A minibinder against a lipocalin-like protein from Runella

The starting design is a 68-residue minibinder that rests its second and third helices against the target, a lipocalin-like domain-containing protein from Runella.

Target sequence: MKKLTFIYSLLLTFFLVSCDRSTTDEPTNEATVRVLTTNPWKVDKITDLNGNVINTASLPEQSKALFGINIQFSDDKTVRAIDPIARTVINGGTWSFLDNEKTLDIDIKDLKGQFPINKLERSRMVLLNKITYNGLTFNVNLELVPAL

Starting design: DDELITIEEAAEALLEFLIQNGIVSEKNKDGAYEVLEIIFRAAAGGGKDEITSKEFRRVMEQILEANQ

Backbone model:
């Protein structure tokens, strides 16, 4: 009998229940907004849907440019792109949550779209991004970390 | 299942399929090949020049889903 299969199924169920662990004193929306807005974010890497790192030197200049900015979200629903070397605001725009906080809508020049949120934690944010390049569309993960 | 395919073979095979099915136009084939090579090289991992047939199918399914 394959008890490992039963344990795997049970772990999946337990994992879904564990998503409710963040039921402390803060409302869910306020806690999520706090994580997003506490620190600027910077792109750490771009990965495929299996976590394999995509070589960014081969990506379009717009994608490569993302590694050169910090992104600061504010709870007034504004967002700014910041040059971390010059310490200046490059541009700004708006953000909002969609789909019951499962999608992040971002509207700034450097990063515009609706991005399903695969992860939003204090140490890492992972956004699903659909890229069309040279006539072919594919999905990647933008993996961001606090810029501090 | 564990049969190995070079990244070049994988990119060529999937590109041919995408063109035959109208997902990639002939005028874009050189650029689309370049994209497929990048994707398959990521799937293979650092320094490898081959992928398994399972990795090929997984990438193919992801590409087809994204281009619906």
């Amino acid at each position: 009998m394959k008890k490992l299969t039963f344990i795997y199924s049970l772990l999946l169920t337990f994992f879904l229940v564990s998503c409710d662990r963040s039921t402390t004193d803060e409302p869910t929306n306020e806690a999520t907004v706090r994580v997003l807005t506490t620190n600027p974010w910077k792109v750490d890497k771009i990965t495929d849907l299996n976590g394999n790192v995509i070589n960014t030197a081969s990506l379009p200049e717009q994608s490569k440019a993302l590694f050169g900015i910090n992104i600061q979200f504010s709870d007034d629903k504004t967002v700014r792109a910041i040059d971390p070397i010059a310490r200046t605001v490059i541009n700004g725009g708006t953000w909002s949550f969609l789909d019951n906080e499962k999608t992040l809508d971002i509207d700034i020049k450097d990063l515009k779209g609706q991005f399903p949120i695969n992860k939003l934690e204090r140490s890492r944010m992972v956004l699903l991004n659909k890229i069309t390049y040279n006539g072919l569309t594919f999905n990647v993960n933008l993996e961001l970390v606090p810029a501090l | 299942d564990d049969e190995l395919i070079t990244i070049e073979e994988a990119a060529e095979a999937l590109l041919e399929f995408l063109i035959q099915n109208g997902i990639v136009s002939e005028k874009n084939k050189d650029g689309a090949y370049e994209v497929l090579e990048i994707i398959f090289r990521a799937a293979a991992g650092g320094g490898k020049d081959e992928i398994t047939s399972k990795e090929f199918r997984r990438v193919m399914e992801q590409i087809l889903e994204a281009n619906q």

Every structure and outcome here reflects how a prediction model sees the interface, and none is a laboratory measurement.

On binder helix 2, Val35, Leu36 and Ile39 cover a hydrophobic patch formed by target Tyr133, Leu136 and Phe138. On helix 3, Gln62 hydrogen-bonds to target Asn50, and Asn67 to the backbone of target Thr137. Each variant is compared with the parent sequence, the best design so far. Residues belong to the binder unless marked as the target's.

What happens with aspartate in place of Glu34, which grazes target Asn134, and valine in place of Ile51, which has no lasting target contact? Computed binding holds level, and the parent sequence stays. Neither new residue keeps a contact, suggesting that both positions are peripheral.

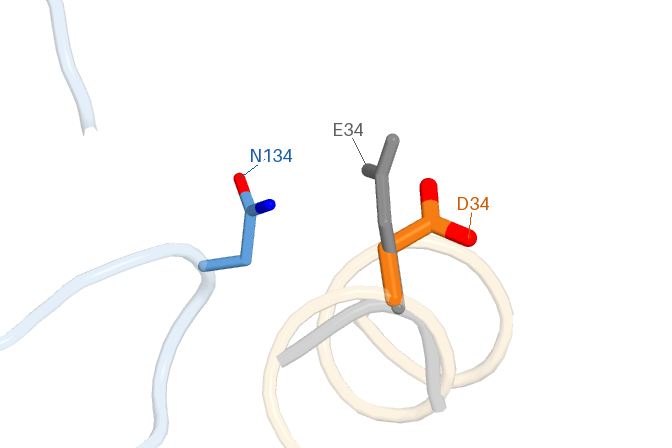
Aspartate in place of Glu34 near target Asn134, with the old side chain gray, the new one orange and the target's residues blue. Only one of the repeated predictions is pictured each time, with dashes for its possible hydrogen bonds; the discussion ignores those that don't recur across predictions.

How about valine in place of Ile23, leucine in place of Ile39 and histidine in place of Glu55? The first brushes target Gly135 from a loop, the second rests on target Phe138, and the third has no steady partner. The variant scores about the same and is set aside. Leu39 still meets target Phe138, so either hydrophobic isomer seems to serve.

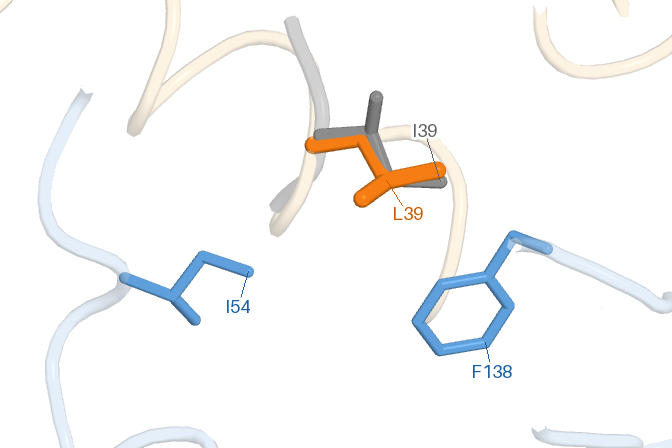
Leucine in place of Ile39, with target Ile54 and Phe138.

What if helix 2 takes asparagine in place of Glu34, valine in place of Ile39 and tyrosine in place of Ala42, which sits against target Ile54? Computed binding goes down sharply. The binder can no longer be placed reliably. Tyrosine may be too bulky for alanine's spot, though the other mutations could share the blame.

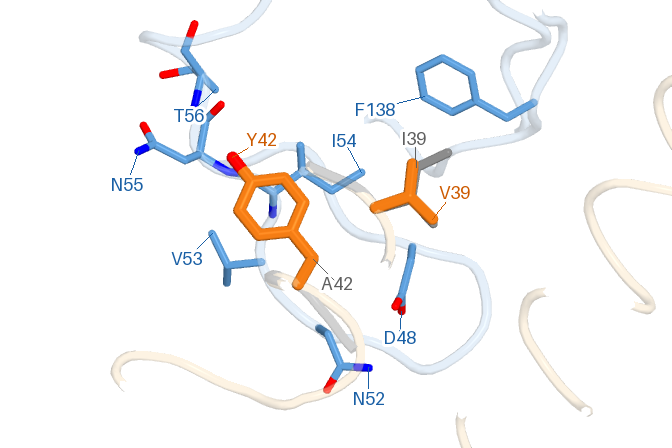
Tyrosine in place of Ala42 and valine in place of Ile39, overlaid on the earlier pose near target Ile54 and Phe138.

What comes of glutamine in place of Asn28, which skims target Asn134 and Gly135, and arginine in place of Gln62, which meets target Leu49 and Asn50? This scores far below the parent sequence. Gln28 keeps the light contacts, while Arg62 stays on target Leu49 but loses the hydrogen bond to target Asn50, a possible cause.

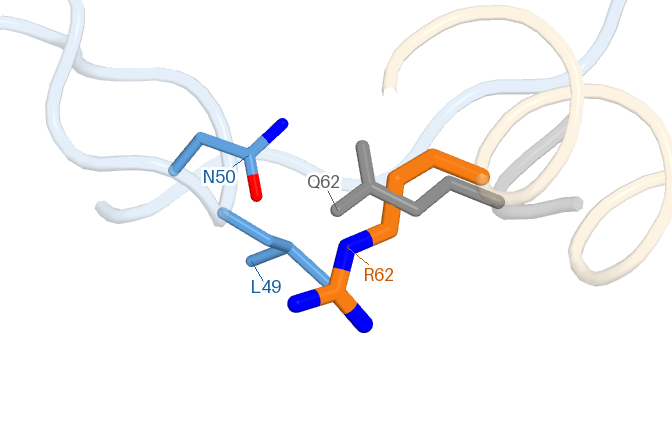
Arginine in place of Gln62, with target Leu49 and Asn50.

And if arginine in place of Gln62 comes with alanine in place of Val35, on the hydrophobic patch, and methionine in place of Asn67, the partner of target Thr137? The modelled interface deteriorates badly, leaving no trustworthy pose. Alanine would cover less of the patch, and methionine cannot donate asparagine's side-chain hydrogen bond, so several losses may add up.

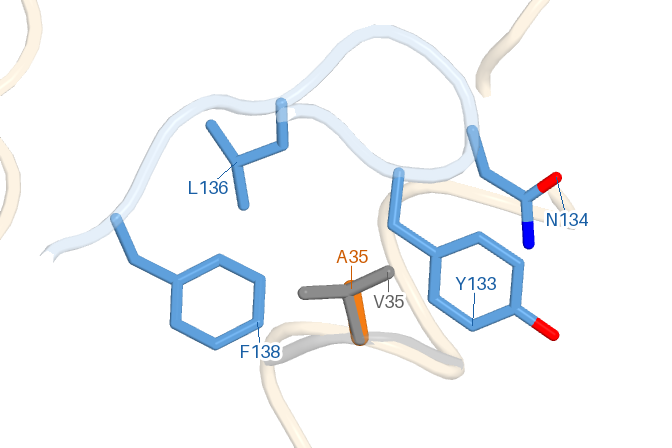
Alanine in place of Val35, overlaid on the earlier pose with target Tyr133, Asn134, Leu136 and Phe138.

Gly31 and Ala32 lie lightly against target Asn134, and Ile38 leans on target Ser58. What follows from arginine in place of Gly31, lysine in place of Ala32 and valine in place of Ile38? The set is predicted to impair binding severely. Yet the new residues pack against target Asn134, Gly135 and Ser58 respectively, so the contacts do not explain the drop.

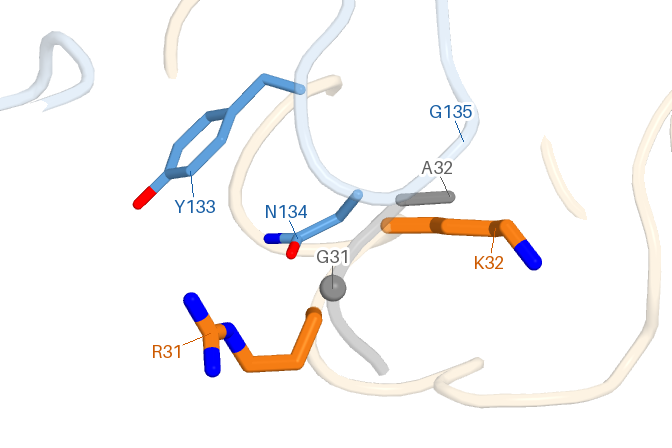
Lysine in place of Ala32 and arginine in place of Gly31, with target Tyr133, Asn134 and Gly135.

What about arginine in place of Glu34 with isoleucine in place of Ala43, which just reaches target Asp48 and Asn52? The pair is computed to be strongly unfavorable, and the binder's placement becomes uncertain. A branched hydrophobic side chain may crowd that polar target loop, although arginine's part cannot be separated.

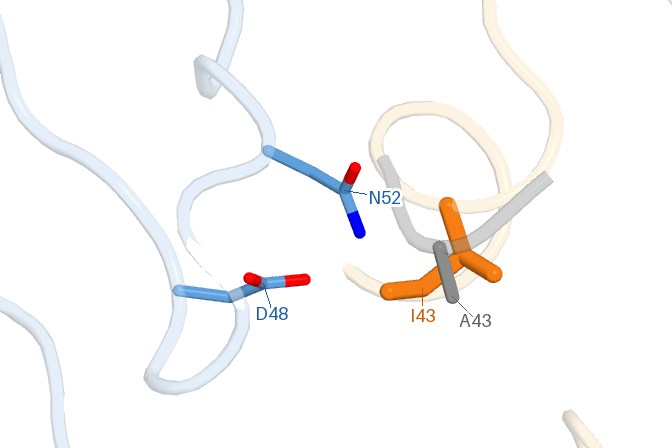
Isoleucine in place of Ala43, with target Asp48 and Asn52.

Val24, in a loop, grazes target Gly135 and Leu136, and Ile63, on helix 3, grazes target Leu136 through Phe138. How do leucine in place of Val24 and valine in place of Ile63 fare? Computed binding hardly moves, and neither is kept. Leu24 settles against target Gly135 while Val63 touches only faintly, apparently too little change to matter.

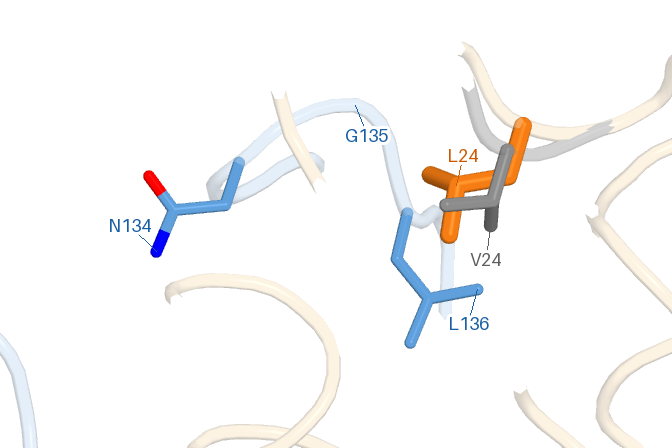
Leucine in place of Val24, with target Asn134, Gly135 and Leu136.

What if valine in place of Ile63 is paired with asparagine in place of Gln62, the neighbor of target Leu49 and Asn50? Computed binding goes up, and this becomes the parent sequence. Asn62 hydrogen-bonds to target Asn139 through both side-chain and backbone atoms, Glu65 bonds to the same residue, and Val63 rests on target Leu136. The shorter amide plausibly suits the geometry of this target strand, though neither mutation is tested alone.

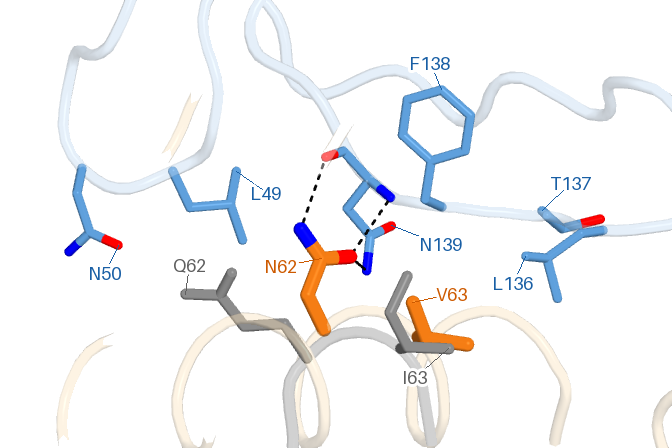
Asparagine in place of Gln62 and valine in place of Ile63, with target Leu49, Asn50, Leu136 and Asn139.

Leu36 meets target Leu136, Ile38 meets target Ser58, and Ala66 meets target Thr137 and Phe138. What do valine in place of Leu36, glutamate in place of Ile38 and glutamine in place of Ala66 bring? The modelled interface deteriorates greatly. Glu38 gains a bond to the backbone of target Asn55, but Val36 scarcely reaches its partner. Gln66 presses on target Asn139, which loses hydrogen bonds from Asn62 and Glu65, perhaps through crowding.

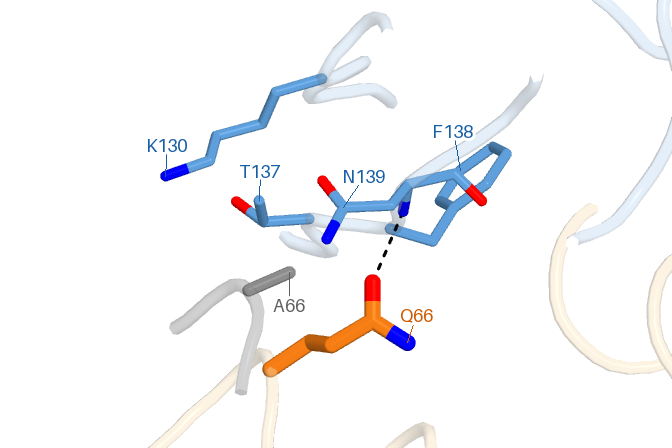
Glutamine in place of Ala66, with target Lys130, Thr137, Phe138 and Asn139.

What of threonine in place of Val35, on the hydrophobic patch, with tryptophan in place of Asn62, the partner of target Asn139? The variant scores far below the parent sequence and has no dependable pose. A hydroxyl probably suits the patch poorly, and a large indole is unlikely to reproduce asparagine's bonds.

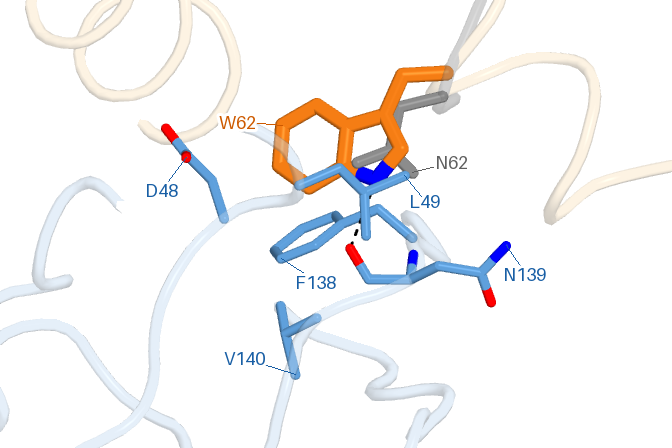
Tryptophan in place of Asn62, with target Leu49, Phe138 and Asn139.

Ala42 and Ala43 face the target loop running from Asp48 to Ile54. How does lysine in place of each work out, along with tyrosine in place of Asn62? Computed binding goes down steeply, and no clear arrangement emerges. The long, charged lysines may lack room, and tyrosine may disrupt the bonds to target Asn139.

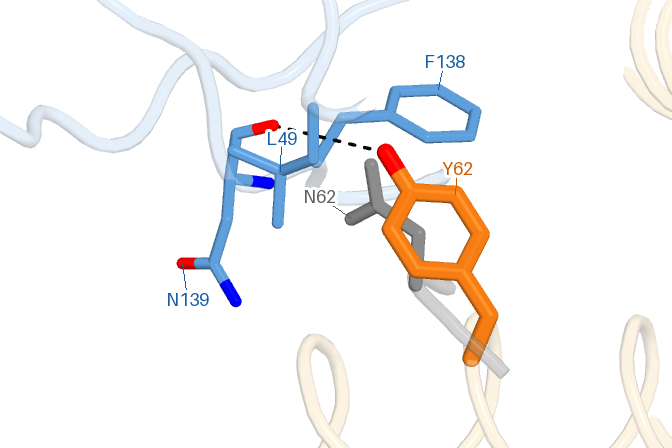
Tyrosine in place of Asn62, with target Leu49, Phe138 and Asn139.

Val35 covers the patch, Glu65 bonds to target Asn139, and Ala66 adjoins target Thr137. What results from phenylalanine in place of Val35, aspartate in place of Glu65 and serine in place of Ala66? Predicted binding is essentially unchanged, so the parent sequence stands. Phe35 extends to target Ile131, Asp65 keeps the bond, and Ser66 bonds to the backbone of target Thr137. Gly31 and Asn62 each lose a backbone hydrogen bond, so gains and losses may cancel.

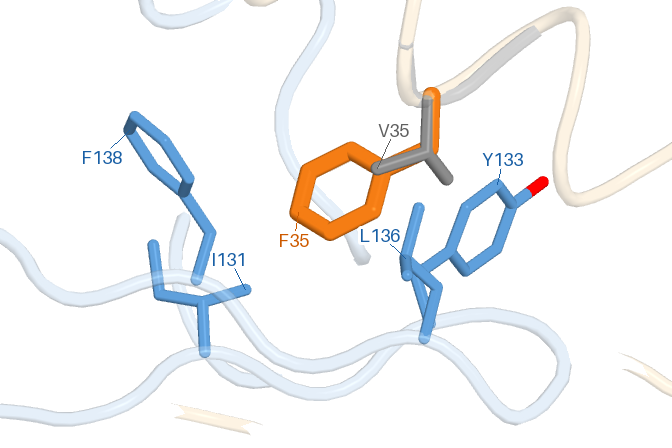
Phenylalanine in place of Val35, with the old binder overlaid on the new pose beside target Ile131, Tyr133, Leu136 and Phe138.

Where do we land with asparagine in place of Glu34, glutamine in place of Arg58, which lies against target Asn50, and glutamine in place of Asn62? These mutations are predicted to impair binding heavily. The binder shifts, Gln62 only brushes target Leu49 and Asn50, and Glu65 also lets go of target Asn139. That fits the idea that amide length matters at position 62.

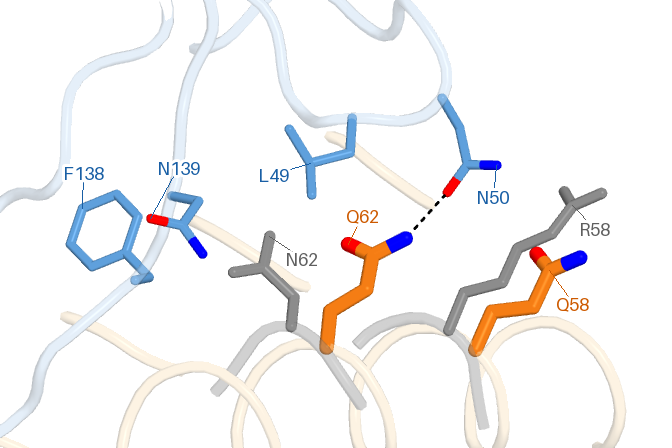
Glutamine in place of both Asn62 and Arg58, with target Leu49, Asn50, Phe138 and Asn139.

How about glutamate in place of Ala42, against target Ile54, and leucine in place of Val63, against target Leu136? The combination is computed to be highly unfavorable, with the pose left unresolved. A larger residue at position 42 is again a suspect, here putting charge beside a hydrophobic side chain, but leucine may contribute.

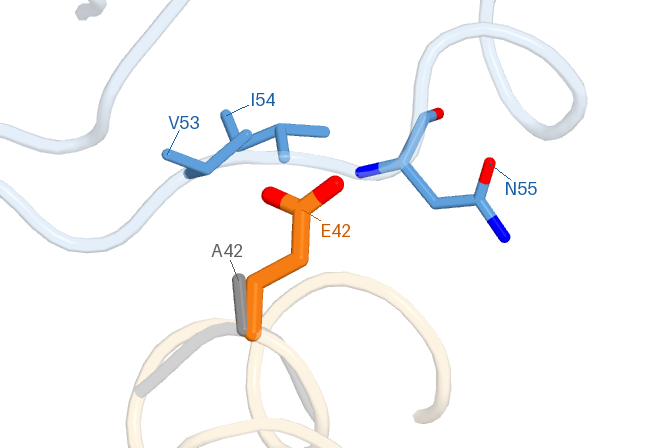
Glutamate in place of Ala42, overlaid on the earlier pose with target Val53, Ile54 and Asn55.

Glu34 skims target Asn134, Ile39 rests on target Phe138, and Arg58 on target Asn50. What happens with aspartate in place of Glu34, leucine in place of Ile39 and alanine in place of Arg58? The modelled interface improves, and all three enter the parent sequence. Asp34 has no lasting contact, Leu39 stays on target Phe138, and Ala58 hardly reaches target Asn50. These contacts leave the gain unexplained, though shedding a long, flexible arginine might help.

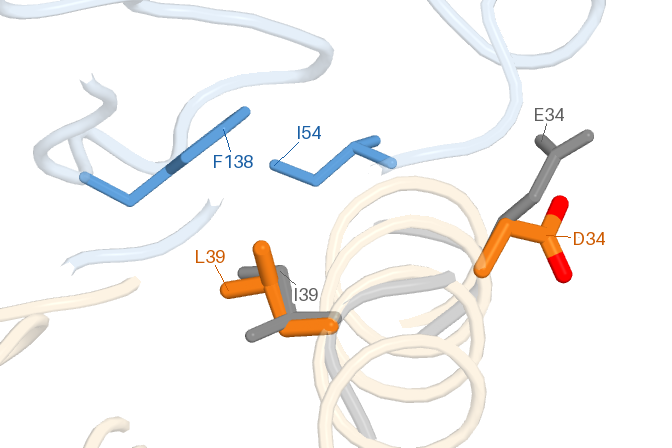
Leucine in place of Ile39 and aspartate in place of Glu34, with the old binder overlaid on the new pose beside target Ile54 and Phe138.

On helix 1, Glu9 forms a salt bridge with target Lys3, and Phe17 lies on target Leu11 and Phe15. What do aspartate in place of Glu9 and tyrosine in place of Phe17 do? The variant scores level with the parent sequence and is not kept. Both positions lose their steady contacts, which suggests that those contribute little.

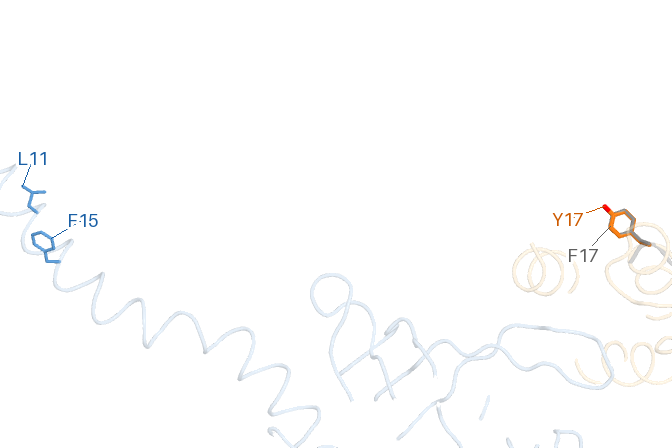
Tyrosine in place of Phe17, with target Leu11 and Phe15.

The best design overall carries Asp34, Leu39, Ala58, Asn62 and Val63. It scores far above the start, and its interface is predicted with confidence.

Final sequence: DDELITIEEAAEALLEFLIQNGIVSEKNKDGAYDVLEILFRAAAGGGKDEITSKEFRAVMENVLEANQ

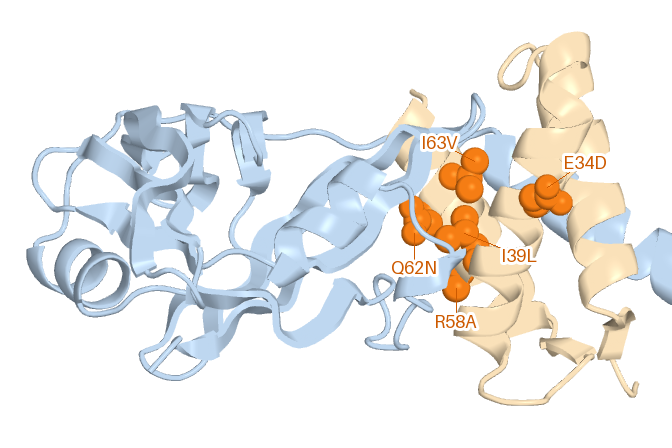
The final complex, with the target pale blue, the binder pale orange and the side chains that differ from the start as orange spheres.

So what does this target want? The predictions favor hydrophobic side chains at binder positions 35, 36 and 39, over target Tyr133, Leu136 and Phe138, with valine or phenylalanine at 35, leucine at 36, and leucine or isoleucine at 39. They also favor hydrogen bonds along the target strand: asparagine at 62 and an acidic residue at 65 for target Asn139, and asparagine at 67 for target Thr137. Small residues fit alongside, with alanine at 42, 43 and 58, and alanine or serine at 66.

The predictions argue against larger residues at 42 and 43, arginine or aromatic rings at 62, alanine or threonine at 35, glutamine at 66, and long basic side chains at 31 and 32. Because every variant combines mutations, each of these preferences remains an inference.